Side-chain changes in a minibinder against a Bacteroides DUF2059 protein

The starting design is a 70-residue, two-helix minibinder that lies against a largely helical surface of its target, a DUF2059 domain-containing protein from Bacteroides.

Target sequence: MKHSSMKTILFAVFAFISVTTMAQSVDSYSQVMKKYLIATNTLKNMQTMVPQMLKPFQTQSPNIPKEFWDSVNEELLNDVVNQMTEMLTPIYQKYLTQKELEDVLAFYESPAGKKISDVTPKITSEAIQVGQNWGASIVTKIQARMKEKGYTK

Starting design: SREELDEELKTLLKKFVEAMAVYSFLLKELDRRGGGSDEAEEAKKKVLEQIEKSYNFYTHELTKLFKEIQ

The predicted pose of the binder on its target:
């Protein structure tokens, strides 16, 4: 009985560790994919994009009541991330393991990942303006050279 | 019926927006990863082409349904 009790205790500890490990929820691939879409601002972007995409059709259709458009907007915002998850999961699974996708997700959920996602639009806007200034400067130099050589008035 | 037309219109609007949402996401994915490779630039051009084709397709079909409702 004492030897049986020791084996029973060791088996129970091993079974407890195994059950705890198995009971710790491991996200499915699609659950990780959904988290990835959220962490990369898909829902936030859709909250802006959906009304903007619907507006031209609302303007063309004054006879359709506002309640119809509100219903479409609400259903889209409730459904879009799940629909994208369903469509993209089998594609992403071909090329990225779940661990690899989890590693990418961890970056975007990190403080640095959240910050770069938040500031990227501002960085992009400023970079575009710098690029436009470089292009304008080059055109000005070309036009001045052409005028100096007598190709233009 | 009008109720059937409303459901068809809602379905088509949802499909339109969902398609654009997927393409918008894929463009952002290519920008995050692609960093100027020829393969990434070619994929980006294909996504932009699909955006244009899908926009034209859905707007054409939606216009037809809006005329039926009016």
């Amino acid at each position: 009985m004492k030897h049986s009790s020791m084996k029973t205790i060791l088996f129970a500890v091993f079974a407890f560790i195994s059950v705890t490990t198995m009971a710790q929820s491991v996200d499915s691939y699609s659950q990780v994919m959904k988290k990835y879409l959220i962490a990369t601002n898909t829902l936030k972007n859709m909250q802006t994009m959906v009304p903007q995409m619907l507006k031209p059709f609302q303007t063309q259709s004054p006879n359709i009541p506002k309640e119809f458009w509100d219903s479409v907007n609400e259903e889209l915002l409730n459904d879009v991330v799940n629909q994208m998850t369903e469509m993209l999961t089998p594609i992403y699974q071909k090329y990225l393991t779940q661990k690899e996708l989890e590693d990418v997700l961890a970056f975007y959920e990190s403080p640095a990942g959240k910050k770069i996602s938040d500031v990227t639009p501002k960085i992009t806007s400023e970079a575009i303006q710098v690029g436009q200034n470089w292009g304008a400067s080059i055109v000005t130099k070309i036009q001045a050279r052409m005028k100096e050589k007598g190709y233009t008035k | 019926s009008r109720e059937e037309l409303d459901e068809e219109l809602k379905t088509l609007l949802k499909k339109f927006v969902e398609a654009m949402a997927v393409y918008s996401f894929l463009l952002k994915e290519l920008d995050r990863r692609g960093g100027g490779s020829d393969e990434a630039e070619e994929a980006k051009k294909k996504v932009l082409e699909q955006i244009e084709k899908s926009y034209n397709f859905y707007t054409h079909e939606l216009t037809k349904l809006f005329k039926e409702i009016q």

Helix 1 makes most of the interface, running from binder L9 against target F68, past target M53 and M46, to binder F25 and E29 at target Y36 and Y92. Along one edge, binder K10 and K14 form salt bridges. Helix 2 brings L62 and F66 against target F57. All structures and outcomes here come from computation rather than measurement. Each variant is built on, and compared with, the best design so far, called the template.

1. Within the binder, the F16->M + A21->W change lowers the predicted affinity. M16 keeps the phenylalanine's contacts with target M53 and F57. The alanine meets target M46, whereas the tryptophan also reaches target M49, V80 and M84. A rigid indole may be too bulky here, although the loss of the ring at binder position 16 could contribute.

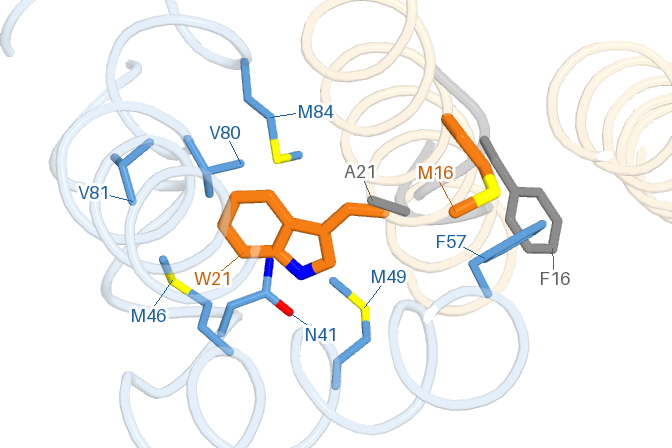
A21->W and F16->M near target M46, M49, F57, V80 and M84, with old side chains gray, new ones orange and target residues blue. Each close-up shows one of several predicted models, with close polar atoms joined by dashes; the discussion ignores those that don't recur across predictions.

2. Given K10->I + I69->W, the binder will likely bind much as before. The isoleucine gives up the lysine's salt bridge to target E75, hydrogen bond to S71 and packing against F68, and only grazes target V72 and E75. Binder W69 gains contact with target I64. Either the lysine's interactions matter little or gains elsewhere offset their loss.

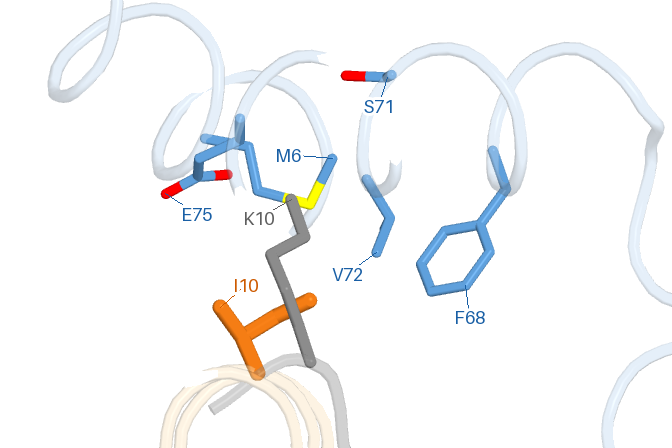
K10->I beside target F68, S71, V72 and E75.

3. For the F16->L + A21->I variant, computed affinity holds about steady. L16 retains target F57 but loses M53, while I21 extends beyond target M46 to M49 and V80. Binder position 21 seems to have room for a medium aliphatic side chain, though a gain there could be masking a loss at position 16.

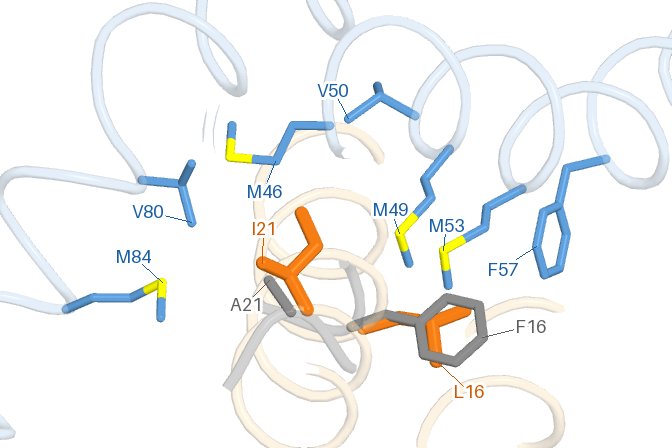
A21->I and F16->L among target M46, M49, M53, F57 and V80.

4. The sequence containing M20->F + T59->V is predicted to bind about as tightly as the template. F20 keeps target M53 and adds M49, while binder residue 59 only skims target F57 as either threonine or valine. Aromatic rings generally pair well with methionine, but the added contact brings no evident benefit.

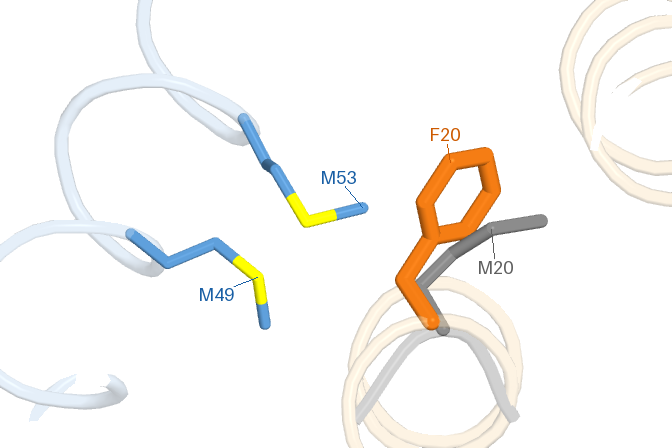
M20->F next to target M49 and M53.

5. A21->G + V22->A gives far poorer predicted binding. In the template, A21 rests against target M46, and V22 brushes target M84 and M87. The variant cannot be placed reliably, so its contacts are unknown. Both mutations remove nonpolar surface from the middle of helix 1, and glycine may also destabilize the helix.

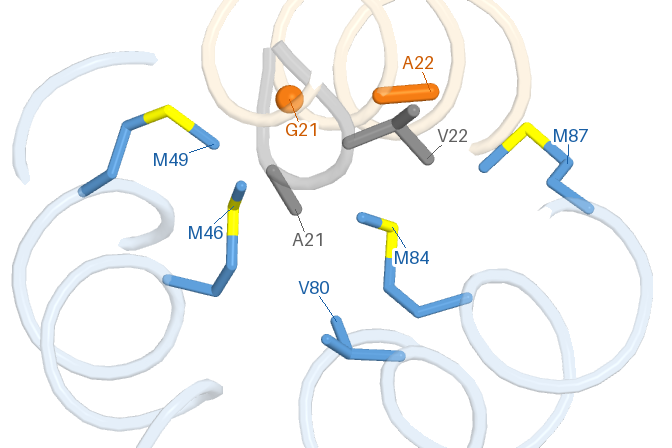
A21->G and V22->A with target M46, M84 and M87.

6. The L62->I + F66->I change raises the binder's predicted affinity. Residue 62 stays against target F57, and I66 keeps target F57 and S61 while giving up I64 and W69. Binder L13 also gains target L54. The compact isoleucines may let the helices settle better around target F57, though neither can be credited alone. This variant becomes the template.

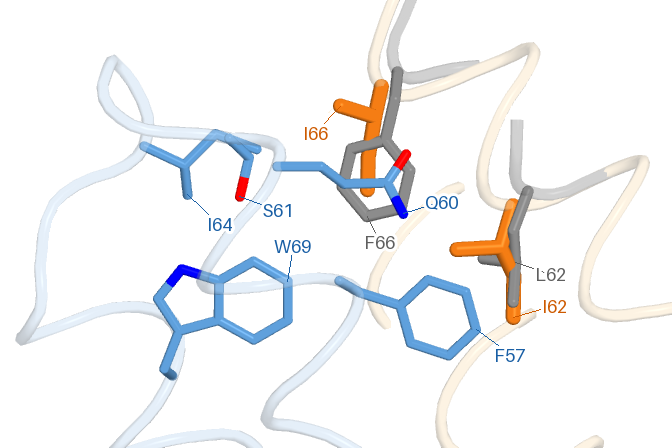
F66->I and L62->I near target F57, S61, I64 and W69.

7. With L13->E + R32->T, the binder is expected to bind far worse. L13 sits in a hydrophobic pocket formed by target L54, F57, F68, W69 and V72, of which the glutamate retains only L54 and W69. T32 loses target T40 and keeps just a glancing contact with Y108. Burying a carboxylate in that pocket is probably the larger cost.

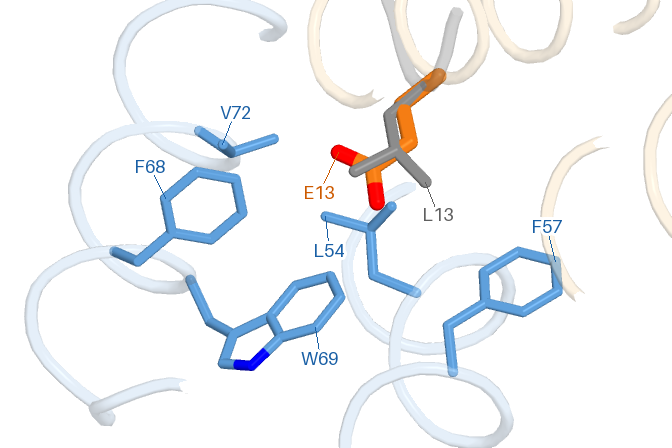
L13->E amid target L54, F57, F68, W69 and V72.

8. For K10->R + L13->P, modelled affinity declines. The arginine preserves the hydrogen bond to target S71 and the salt bridge to E75, but the proline only skirts the pocket that the leucine fills. Since proline also lacks the amide hydrogen a helix needs, it is the likelier cause.

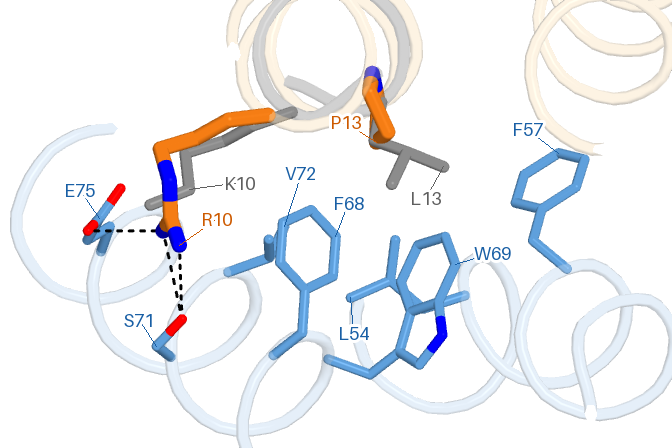
K10->R and L13->P with target L54, F68, W69, S71, V72 and E75.

9. The sequence containing R2->N + L9->W binds far more loosely in the prediction. N2 loses faint contacts with the target loop at N63 to P65. W9 keeps target F68 and adds W69, but binder L13 loses target F68, and binder K10 no longer packs against target V72 or E75. The indole may be displacing its neighbors, although the mutations are not separated.

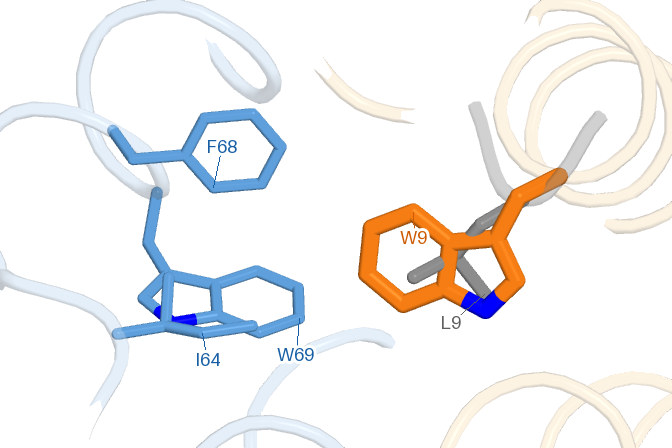
L9->W beside target I64, F68 and W69.

10. L13->D + L26->V comes out with much poorer predicted binding. No trustworthy arrangement of the complex emerges. Binder L26 has no persistent target contact in the template, so suspicion falls on the aspartate, which, like glutamate, would bring a charge into the pocket around target F57 and W69.

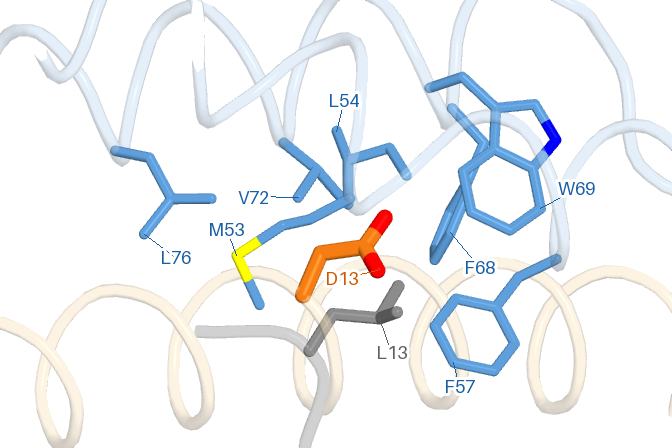
L13->D, with the variant laid onto the template's pose, near target L54, F57, F68, W69 and V72.

11. The K14->Y + R32->Y change leaves predicted affinity essentially unaltered. Y14 trades salt bridges with target E75 and D79 for a hydrogen bond to E75 and broader packing across V72, E75 and L76, plausibly an even exchange. Y32 loses target T40 and Y108, suggesting that the arginine's contacts are dispensable.

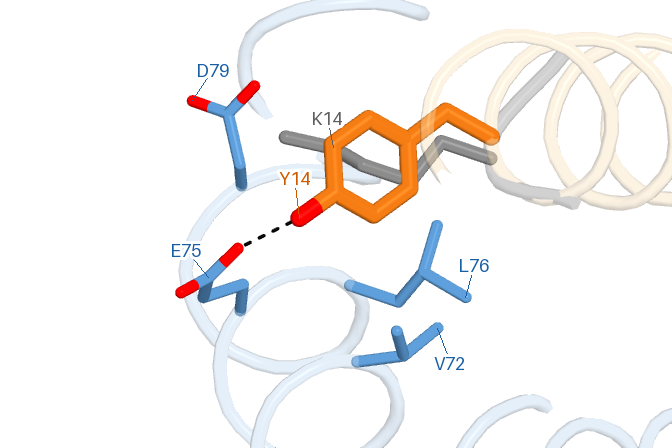
K14->Y alongside target V72, E75, L76 and D79.

12. If the binder is given L9->N + I66->S, it is expected to bind far worse. N9 scarcely reaches target F68, while S66 loses target F57 and only brushes S61 and I64. Nearby, binder T59, I69 and Q70 lose contact with target F57, I64 and Q60, respectively. Small polar side chains probably fail to cover this hydrophobic end of the site.

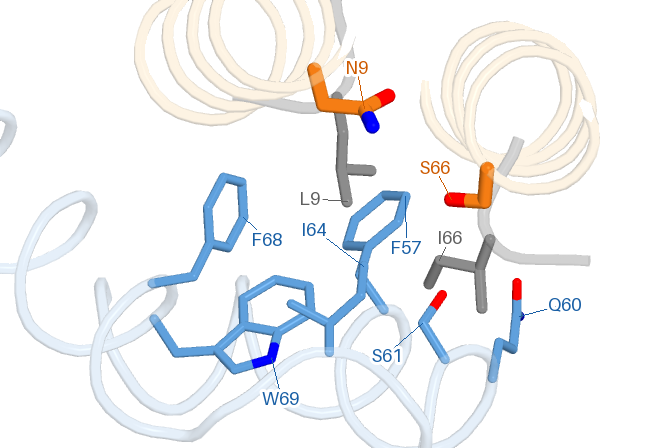
I66->S and L9->N near target F57, S61, I64 and F68.

13. For the I51->R + K64->S variant, computed affinity stays about level. Neither helix 2 position engages the target consistently, before or after mutation, which probably explains why such different chemistry is tolerated.

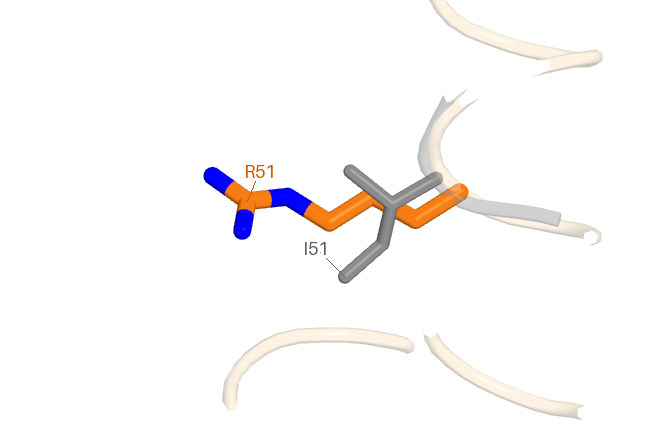
I51->R, with no target residue close enough to be drawn.

14. The sequence containing R32->Q + K45->E binds with roughly unchanged tightness in the model. Q32 loses target T40 and only grazes Y108, but binder R33 now lies against that tyrosine and hydrogen-bonds to it, perhaps compensating. Binder residue 45 remains outside the interface with either charge.

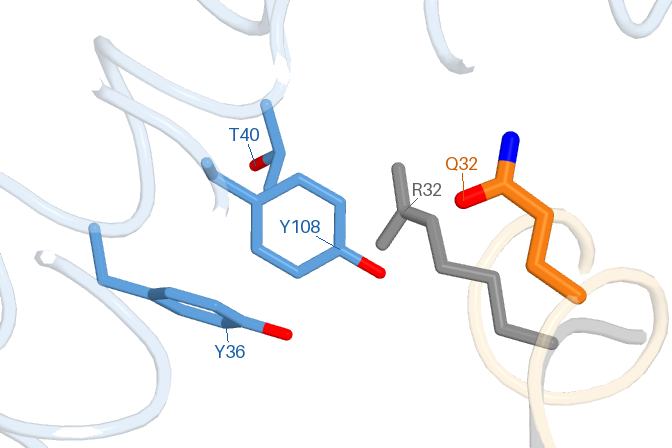
R32->Q near target Y36, T40 and Y108.

15. V17->I + T63->S leaves predicted binding largely unaffected. The isoleucine keeps target M53 and L76 and adds V50 and L54. S63 forms a hydrogen bond to target Q60, which the threonine only brushes. Valine apparently already covers this hydrophobic patch well enough.

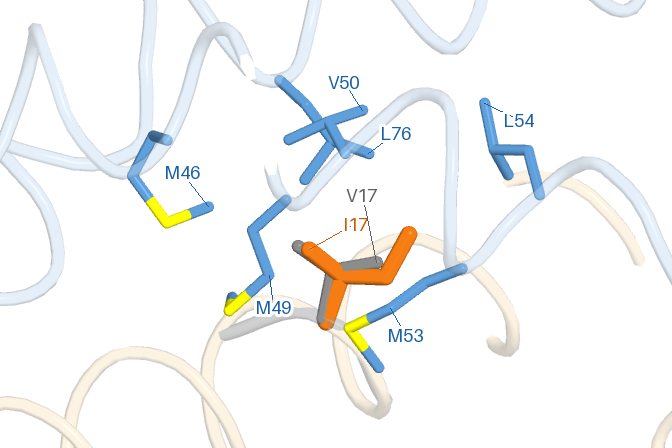
V17->I among target V50, M53, L54 and L76.

16. The K10->N + I62->Y change sharply reduces predicted affinity. N10 replaces the lysine's interactions with just a hydrogen bond to target E75. Y62 keeps target F57, reaches Q60 and W69, and hydrogen-bonds to S61 and the F57 backbone. However, binder T59 and I66 both lose target F57, and I66 also loses target S61. Since removing the lysine is tolerated in variant 2, crowding by tyrosine is a plausible cause, though unproven.

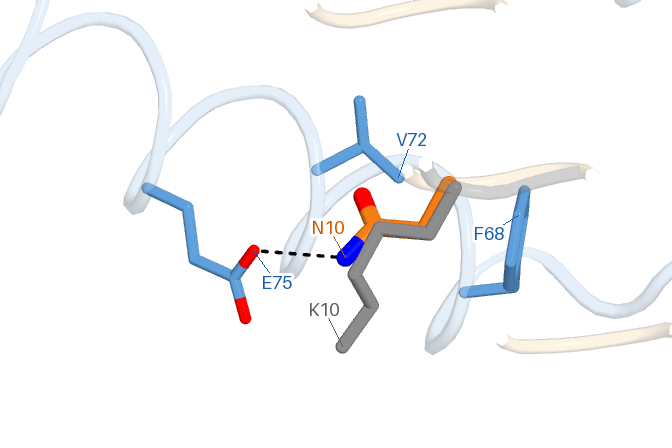
K10->N, with the old binder laid onto the new pose, beside target F68, V72 and E75.

17. Given T63->N + K64->E, the binder is expected to bind about as well as the template. Like the threonine, N63 makes only light contact with target F57 and Q60, and binder residue 64 stays clear of the target. Both seem too peripheral for these mutations to matter.

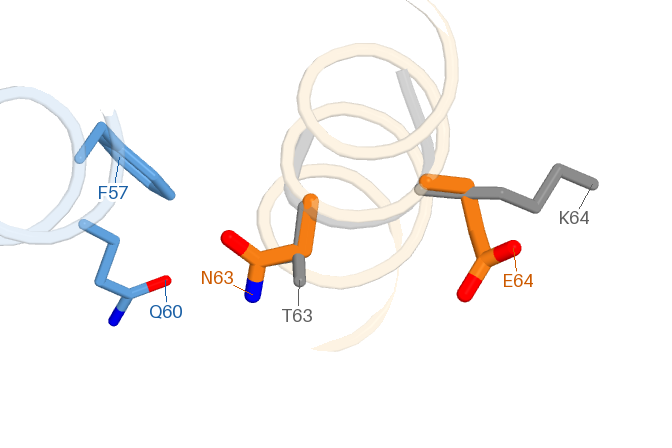
T63->N and K64->E with target F57 and Q60.

18. For V17->K + I62->L, predicted affinity falls steeply. The variant has no dependable bound structure. In the template, V17 lies against target M53 and L76, and I62 against target F57. Leucine at binder position 62 is compatible with the starting complex, so the likelier problem is a charged lysine facing a nonpolar surface.

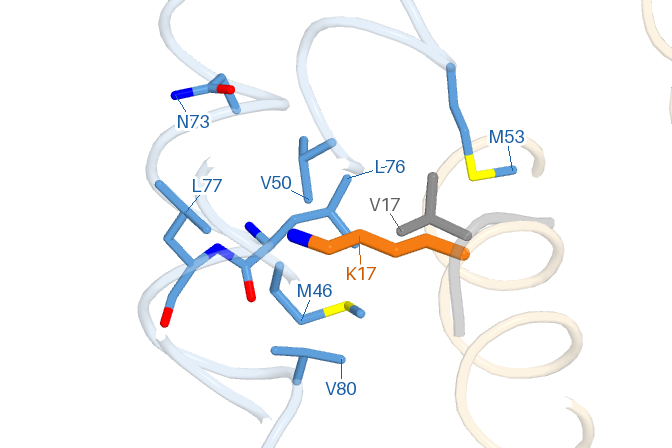
V17->K, with the variant laid onto the template's pose, near target V50, M53, L76 and V80.

19. The sequence containing E18->I + R33->F is predicted to bind more tightly. I18 keeps target Q83 and adds L76, while F33 exchanges a hydrogen bond to target Y36 for packing against Y108. Binder K14 also gains packing against target E75. Both mutations extend nonpolar contact, and removing the glutamate may ease repulsion near target D79, but their contributions cannot be separated. Both are kept.

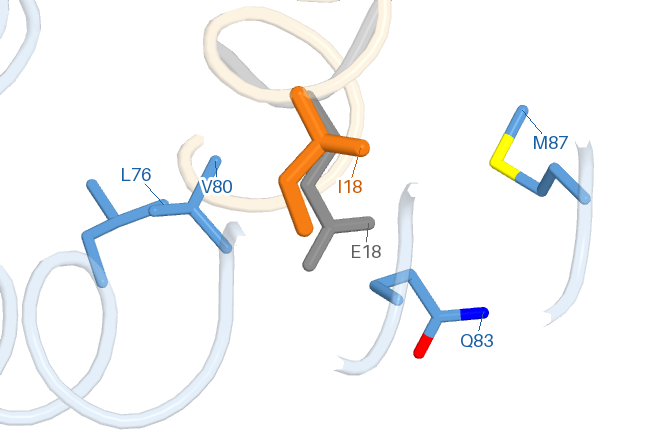
E18->I beside target L76, V80, Q83 and M87.

The best design overall is variant 19, which carries E18->I + R33->F + L62->I + F66->I and ranks far above the starting design in predicted binding.

Final design: SREELDEELKTLLKKFVIAMAVYSFLLKELDRFGGGSDEAEEAKKKVLEQIEKSYNFYTHEITKLIKEIQ

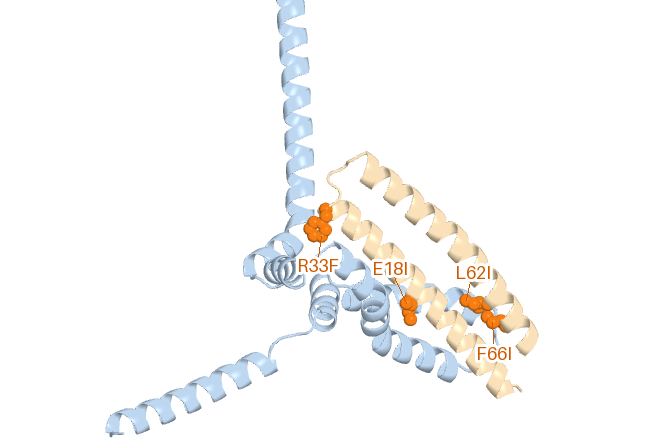
The whole final complex, with the target pale blue, the binder pale orange and the side chains that differ from the start as orange spheres.

Against this target, the predictions favor a continuous hydrophobic stripe on an intact helix 1. Its core appears to be leucine at binder position 9 against target F68, leucine at 13 in the pocket around target F57 and W69, and valine or isoleucine at 17 against target M53 and L76. Alanine or isoleucine suits binder position 21. Isoleucines at 62 and 66 are favored together around target F57, as is the pairing of binder I18 and F33 against target L76 and Y108. Binder F25 and E29 supply packing and hydrogen bonds at target Y36 and Y92, though no variant tests them. Binder positions 14, 32 and 63 are more forgiving, as are the noncontacting 45, 51 and 64.

Because the mutations come in pairs, lessons about single positions remain inferences. The predictions argue against charge at binder positions 13 and 17, proline or glycine within the contacting helix, small polar residues at 9 and 66, and large aromatics at 9, 21 and 62, where extra contacts accompany poorer predicted binding.